Mutating a nanobody against the autoproteolytic subunit of DNA polymerase V

The target is the autoproteolytic subunit of translesion error-prone DNA polymerase V from Hyphomicrobiales.

Target sequence: MQVLNVTIGLPTPIPILARSVRAGFPSPADNFIEDEIDLQRLLIANRPATFLVRVAGDSMLLAKLYDGDIAVVDRSLKPRNGDVVVVDVDGERSFKVWRRQGPRVTLHFANPRFPEFQLSPDAVIEVWGVVSGSVNPRRRSE

Starting nanobody, numbered sequentially along the chain: QVQLQESGGGLVQAGGSLRLSCAASGNTDIIFAMGWYRQAPGKEREFVAAITRSGDTDYADSVKGRFTISRDNAKNTVYLQMNSLKPEDTAVYYCASIGFGYWGQGTQVTVSS

A model of the two together, with the target as the first chain:
């Protein structure tokens, strides 16, 4: 699993349109600018604890983590039910959906095409970090 | 400790619609996603649709655009709206906890030509 550090850059606010554009049906066309968003500030809350992790495979499809995506992982967060985590199970690191009920932790694939993930009673589970965002890179201008 | 109860199956003509329901009871907090599988006679059980607790969805290619899965969290109930039904949709439909091994008993859907 490739882990990359986050480089701190200058604030870079970018305009956001005032109205949503519908993904399936036409929307009224307009160019009204509501505000600006700095993607570093949107995606990164705790920079010293934040790392980028490349997603491989499709086990997390329902969590919208696709092969080739870059996950934003915050190591300062404690996992909560339904969080996507980077977790070590017996020294093997992967993405999983984290769930706790009382003292019991279970880990899940976010893809119904995968079999249930089985934890042995003696498995050593260590959460490395919580996924707080992701980037799906598309075609870029040159 | 989770029980799943399907309802809404039946006989329908091709092009028609049905809405399946799956009510979940018991310790449902441990289930991150629920969904539907189906099994036609002589075939293996296949994935149909899934929805997470937060509302994210996934569909098998064969049903995309025709089926819509939804969730009512207050009722712990998951719905499958099946439109534009085809004879090849004929199967027993099972509600399931995705990846967690809880299954309903199934409800028959029969689509006549």
């Amino acid at each position: 699993m490739q882990v990359l550090n986050v480089t701190i850059g200058l604030p870079t606010p970018i305009p956001i349109l005032a109205r949503s554009v519908r993904a399936g049906f036409p929307s009224p066309a307009d160019n009204f600018i509501e505000d600006e968003i700095d993607l570093q500030r949107l995606l990164i809350a705790n920079r010293p604890a934040t790392f980028l992790v490349r997603v491989a495979g499709d086990s997390m499809l329902l969590a919208k983590l696709y092969d080739g995506d870059i996950a934003v992982v915050d190591r300062s967060l404690k996992p909560r039910n339904g969080d996507v985590v980077v977790v070590d199970v017996d020294g093997e690191r992967s993405f999983k959906v984290w769930r706790r009920q009382g003292p019991r932790v279970t880990l899940h694939f976010a893809n119904p095409r995968f079999p249930e993930f089985q934890l042995s009673p003696d498995a050593v589970i260590e959460v490395w970090g919580v996924v707080s965002g992701s980037v799906n890179p598309r075609r870029r201008s040159e | 400790q989770v029980q799943l109860q399907e309802s809404g199956g039946g006989l329908v003509q091709a092009g028609g619609s049905l809405r399946l329901s799956c009510a979940a009871s018991g310790n449902t907090d441990i289930i991150f996603a629920m969904g539907w599988y189906r099994q036609a006679p002589g075939k293996e059980r296949e994935f149909v649709a899934a929805i997470t607790r937060s509302g994210d969805t996934d569909y098998a290619d064969s049903v995309k655009g025709r089926f819509t899965i939804s969730r009512d969290n207050a009722k712990n109930t998951v719905y499958l709206q099946m439109n534009s039904l085809k004879p090849e949709d004929t199967a027993v439909y099972y509600c399931a906890s995705i990846g967690f091994g809880y299954w309903g008993q199934g409800t028959q859907v029969t689509v006549s030509s």

All structures and binding outcomes described here are computed predictions, not measurements.

The starting nanobody is the first template, the design that is mutated and then used for comparison. The first variant changes F to W at position 32 in CDR1 and F to N at position 100 in CDR3. F32 packs against the target's V97, H108 and A110, and F100 against its T106 and H108. The pair is predicted to leave the binder holding the target less tightly. No reliable pose emerges. Small, polar asparagine may cover the target's strand poorly, but either mutation could be responsible.

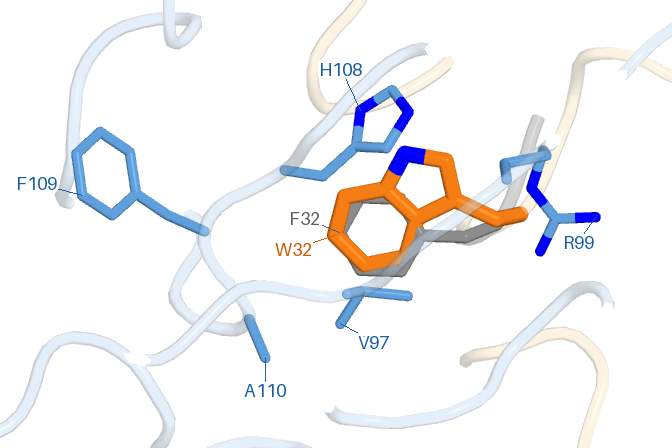
F to W at position 32, laid onto the template's pose near target V97, H108 and A110, with the old side chain gray, the new one orange and target residues blue. In every panel, a dashed line is a polar contact in that particular model; the description keeps to bonds found in a majority of the models.

In CDR2, the next variant changes A to N at position 50 and D to Y at position 56. A50 grazes the target's L62 and P112, while D56 forms a salt bridge with its K64. Next to the template, this variant is predicted to bind worse. Its placement is uncertain. Tyrosine gives up the charge pair and adds bulk, while asparagine brings a polar group to a nonpolar spot, and either might be costly.

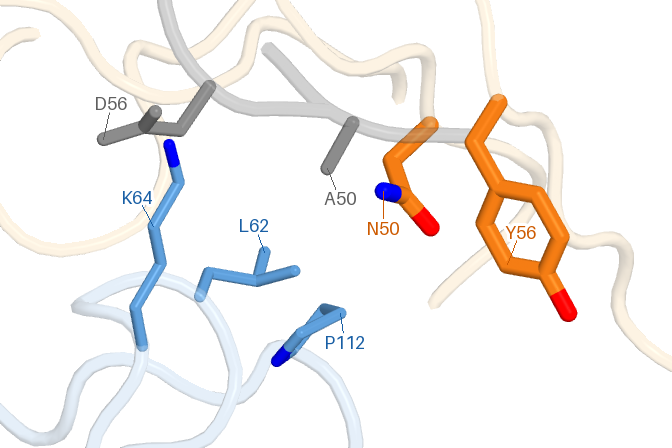
A to N at position 50 and D to Y at position 56, with target L62, K64 and P112.

Another variant combines T to Q at position 52 in CDR2 with F to N at position 100. T52 rests on the target's L62, and F100 on its T106 and H108. Judged against the template, the mutations confer diminished predicted binding. The complex is unresolved. Both variants containing N100 lose ground, which casts suspicion on it without isolating it.

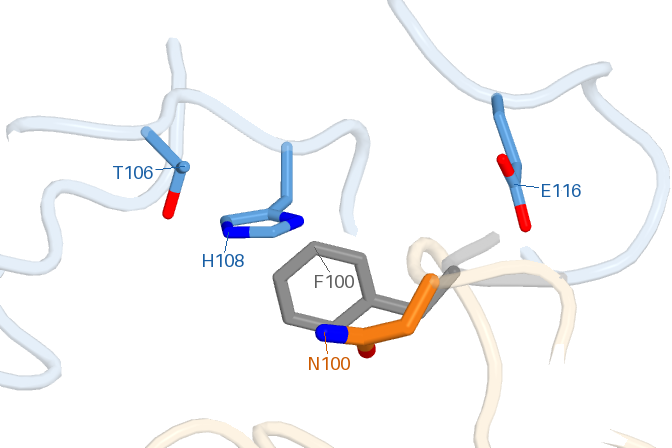
F to N at position 100, laid onto the template's pose near target T106, H108 and E116.

A single mutation follows, G to E at position 99 in CDR3, where the glycine lightly touches the target's E116. For this variant, the modelled interface binds worse. There is no dependable pose to inspect. Repulsion from E116 is possible, but the loop may simply need glycine's small size and flexible backbone.

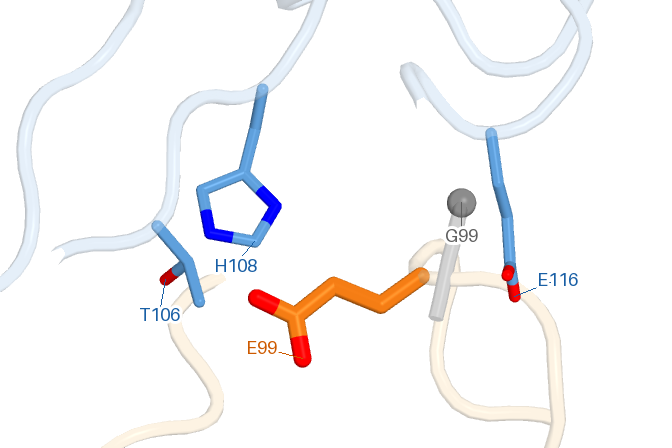
G to E at position 99, laid onto the template's pose near target T106, H108 and E116.

Next come F to K at position 32 and D to I at position 58 in CDR2. F32 lies against the target's V97, H108 and A110, and D58 makes a salt bridge with its R113. The binder is expected to hold the target about as tightly as before. K32 only brushes target G82, I58 packs against target L62, and the binder's F47 loses contact with R113. The new nonpolar contact may offset the losses. The template stays unchanged.

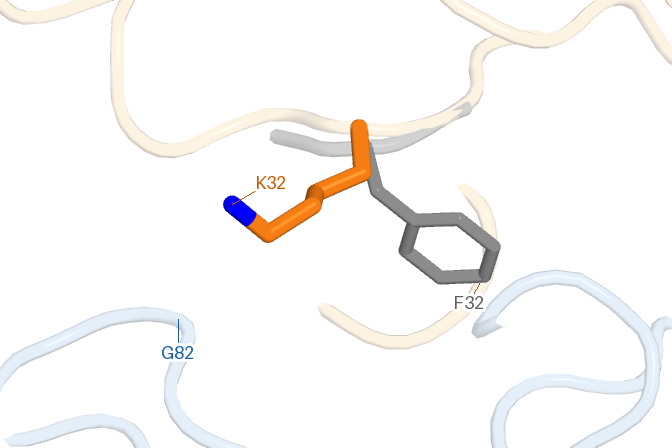
F to K at position 32 near target G82, with the old binder laid onto the new pose.

The mutation D to N at position 56 replaces the aspartate that pairs with the target's K64. Compared with the template, the variant is predicted to bind better. N56 hydrogen bonds to the backbone of target L62 and both hydrogen bonds to and packs against K64, while the binder's A50 settles onto L62. An amide can donate a hydrogen bond as well as accept one, which probably suits this loop better than a charge alone. This variant becomes the template.

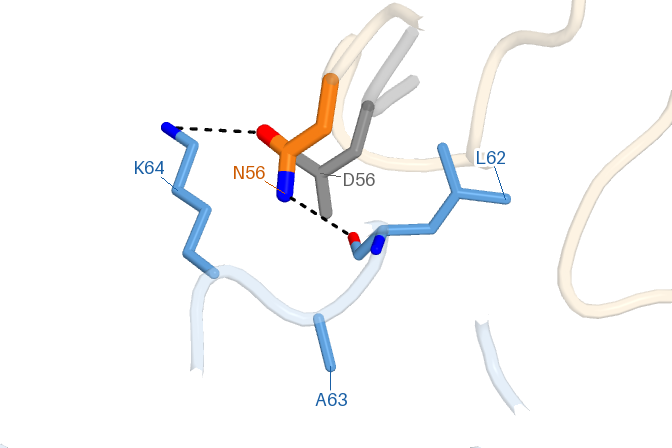
D to N at position 56, with target L62, A63 and K64.

The following variant changes F to W at position 32 and F to I at position 100. In the new template, F32 contacts the target's L62, A63, V97 and A110, and F100 its R99 and H108. Together the mutations confer essentially no change in predicted binding. W32 reaches target G82 and R99 but leaves A63, and I100 keeps H108. The binder's D29 gains a backbone hydrogen bond to R99, while its R53 comes close to that same positive charge. Gains and losses may cancel, and the template is kept.

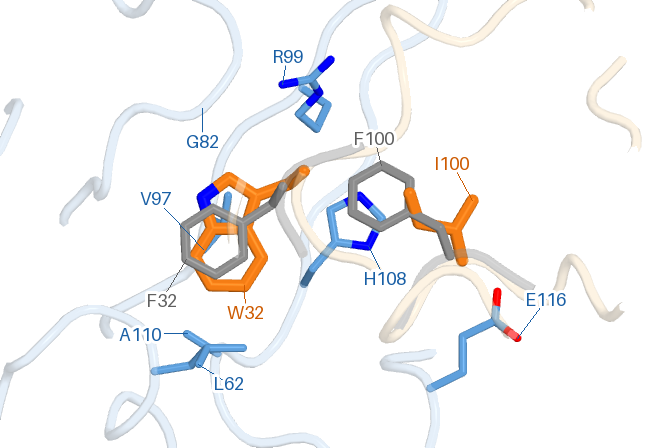
F to W at position 32 and F to I at position 100, with target L62, V97, R99, H108 and A110.

Now I to W at position 31 in CDR1 accompanies G to K at position 99. I31 has no consistent target contact, whereas G99 makes a backbone hydrogen bond to the target's H108. The interface is computed to bind far worse. No convincing pose forms. Since both a positive and a negative residue have now fared poorly at position 99, losing glycine may matter more than the sign of the charge, although W31 could also contribute.

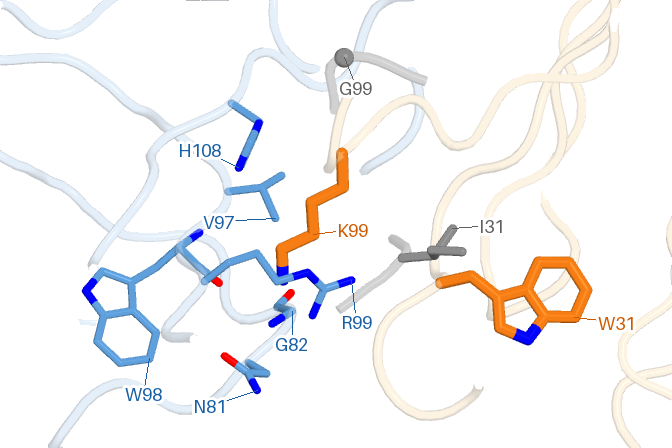
G to K at position 99 and I to W at position 31, laid onto the template's pose near target V97, R99 and H108.

Another pairing is I to L at position 31 with T to N at position 52. I31 lacks a regular partner, and T52 sits against the target's L62. These mutations are predicted to leave the binder attached far less tightly. The pose is uncertain. Asparagine lacks threonine's methyl group and may be a poor neighbor for leucine, but the effect of L31 cannot be separated out.

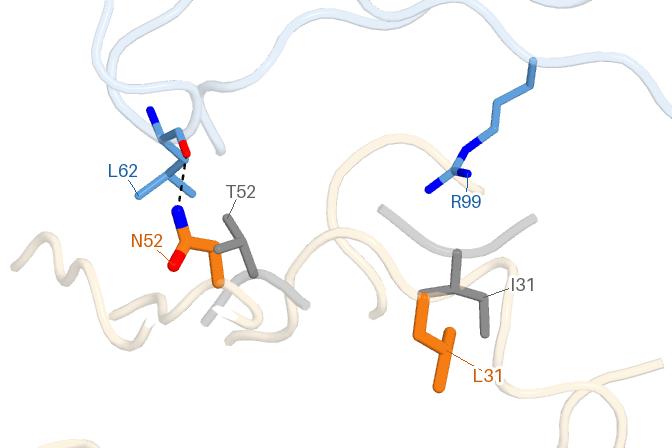
T to N at position 52 and I to L at position 31, with target L62 and R99.

The next variant changes T to I at position 52 and G to S at position 101 in CDR3. T52 contacts the target's L62, and G101 skims its E116. Beside the template, it is expected to bind much worse. No trustworthy arrangement is found. Isoleucine keeps threonine's branching but is larger and has no hydroxyl, so if position 52 is responsible, nonpolar character alone is not enough there.

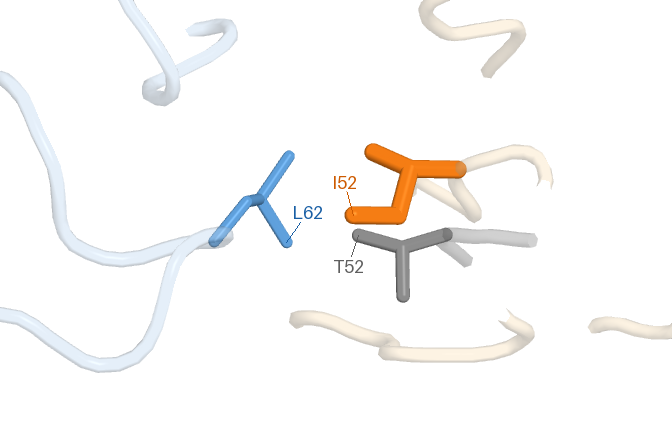
T to I at position 52, with target L62.

T to S at position 52 is then combined with I to F at position 98 in CDR3. T52 packs against the target's L62, and I98 against its P112. Relative to the template, the pair confers greatly diminished predicted binding. The binder has no well-defined placement. Serine removes a methyl group, and phenylalanine may crowd the proline. Every replacement of T52 has fared poorly, suggesting a close fit, though each came with a second mutation.

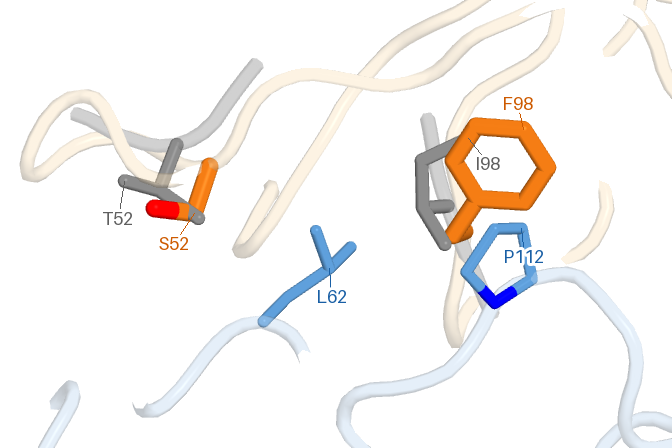
I to F at position 98 and T to S at position 52, with target L62 and P112.

A further variant carries I to M at position 31 and D to Q at position 58. I31 makes no lasting contact, while D58 pairs with the target's R113. Its modelled interface binds far worse. The pose is unreliable. Glutamine cannot form the salt bridge, yet the earlier I58 variant managed without it, so the contacts do not fully explain this result. I31 might help shape CDR1.

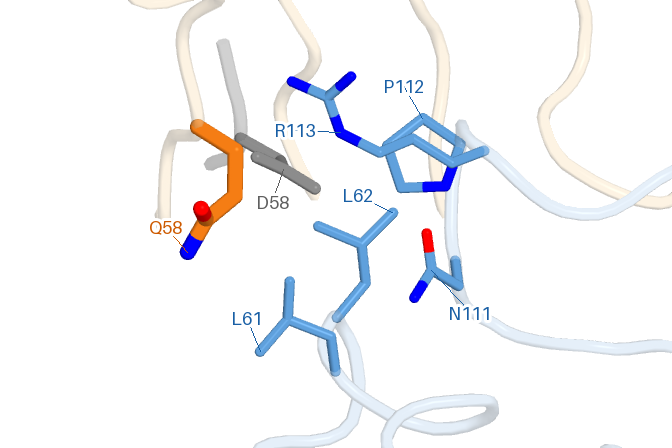
D to Q at position 58, with target L62, P112 and R113.

Within CDR3, F to I at position 100 is joined by G to Y at position 101. F100 lies on the target's R99 and H108, and G101 just reaches its E116. The binder is predicted to hold the target more tightly. I100 retains H108, while Y101 hydrogen bonds to the backbone of target F114 and packs against P115 and E116. Elsewhere in the binder, A50 gains contact with target P112, F32 leaves target A63, and G99 loses its hydrogen bond to H108. Tyrosine's ring and hydroxyl plausibly engage a loop that glycine hardly reaches, though its effect is not isolated. Both mutations enter the template.

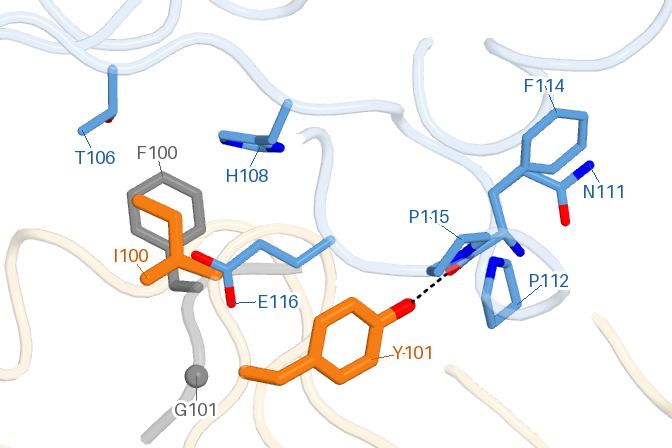
F to I at position 100 and G to Y at position 101, with target H108, F114, P115 and E116.

The next mutations are N to D at position 56 and Y to G at position 101. N56 engages the target's L62 backbone and K64, and Y101 its F114 backbone, P115 and E116. Next to the template, this variant is predicted to bind far worse. D56 recovers the salt bridge with K64, G101 makes only a backbone hydrogen bond to E116, and the binder's R53 approaches the like-charged target R99. I100 is still present, so it appears unable to sustain the gains without the amide and the ring.

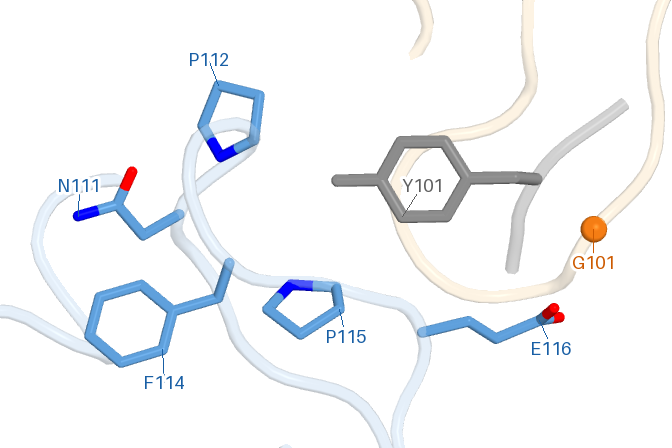
Y to G at position 101, with target F114, P115 and E116.

Then N to Y at position 27 in CDR1 is paired with I to E at position 100. N27 grazes the target's Q101, and I100 packs against its H108. Measured against the template's prediction, the mutations confer diminished computed binding. Y27 still only grazes Q101. E100 keeps H108 and forms a salt bridge with target R99, and the binder's G99 regains its bond to H108, but Y101 loses its bond to target F114. The new charge pair may shift CDR3 at the expense of that anchor.

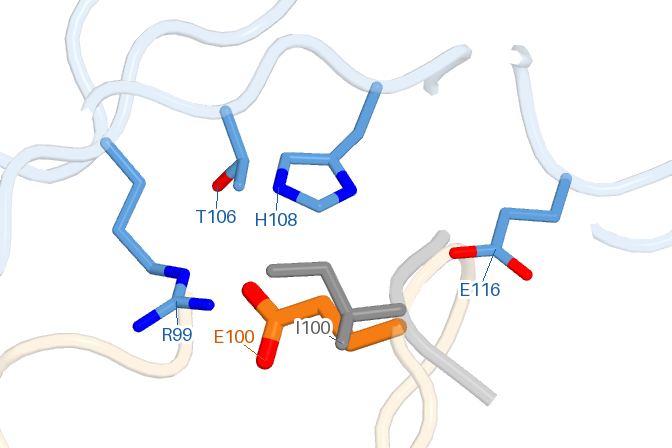
I to E at position 100, with target R99, H108 and E116.

Another variant changes F to W at position 32 and Y to R at position 59 in CDR2. Here F32 contacts the target's L62, H108 and A110, and Y59 makes a backbone hydrogen bond to its R113. The interface is predicted to bind better. W32 keeps those partners and adds A63 and V97, while R59 only brushes R113. The larger ring may fill this patch more completely, but W32 brought no gain in earlier combinations, so the surrounding residues or R59 may matter too. Both mutations are carried forward.

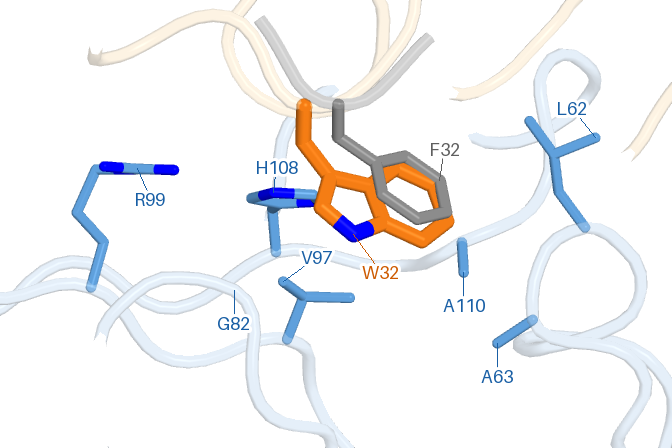
F to W at position 32, with target L62, A63, V97, H108 and A110.

The mutation G to D at position 99 replaces a glycine lying lightly against the target's H108, F109 and E116. It is expected to leave the binder holding the target far less tightly. No credible pose results. As with glutamate and lysine, the likely problem is too little room or backbone freedom, though only charged replacements have been tried.

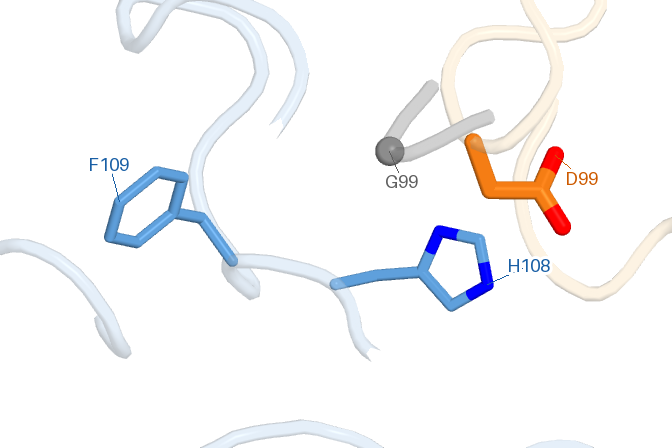
G to D at position 99, with target H108 and F109.

N to P at position 56 is combined with Y to S at position 101. N56 hydrogen bonds to the target's L62 backbone and rests on K64, while Y101 bonds to its F114 backbone and both bonds to and packs against E116. Compared with the template, the variant is predicted to bind much worse. Its placement is unresolved. Proline cannot donate a hydrogen bond and serine lacks tyrosine's reach, so both attachments are probably compromised.

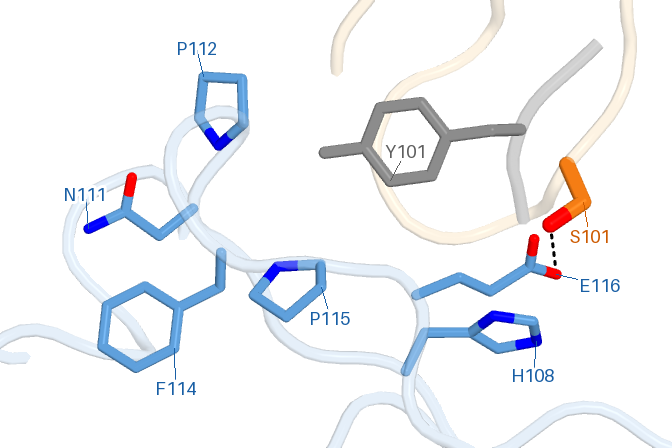
Y to S at position 101, with target F114, P115 and E116.

The best design is therefore the last template, which differs from the start by W32, N56, R59, I100 and Y101. It has a confidently modelled interface and is predicted to bind far better than the starting nanobody.

Final sequence: QVQLQESGGGLVQAGGSLRLSCAASGNTDIIWAMGWYRQAPGKEREFVAAITRSGNTDRADSVKGRFTISRDNAKNTVYLQMNSLKPEDTAVYYCASIGIYYWGQGTQVTVSS

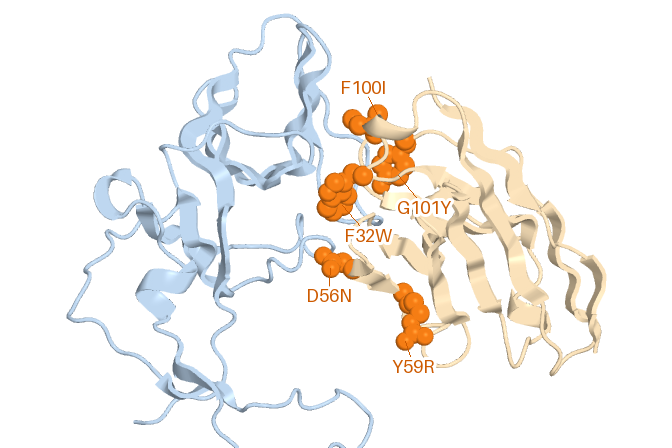
The final complex, with the target pale blue, the binder pale orange and side chains that differ from the start as orange spheres.

The predictions favor a binder that covers the target's nonpolar surfaces and hydrogen bonds to the backbone of its loops. At position 32, a large aromatic residue spans target L62, A63, V97, H108 and A110, with the binder's D29 and I30 engaging target R99 nearby. At position 56, a neutral amide is preferred to an acid beside target L62 and K64, the one gain traced to a single mutation. Position 100 suits a nonpolar side chain against target H108, and position 101 a tyrosine that reaches target F114 and E116. The binder's Y37, F47, A50 and I98 surround target P112, while its T52 rests on L62 and its D58 pairs with R113.

The predictions argue most directly against replacing the binder's G99 with a charged residue. On weaker evidence from paired mutations, they also discourage altering I31, A50, T52 or I98, placing asparagine or glutamate at position 100, and shrinking Y101. A salt bridge is no guarantee of better predicted binding here, particularly when it comes at the cost of a hydrogen bond to the target's backbone.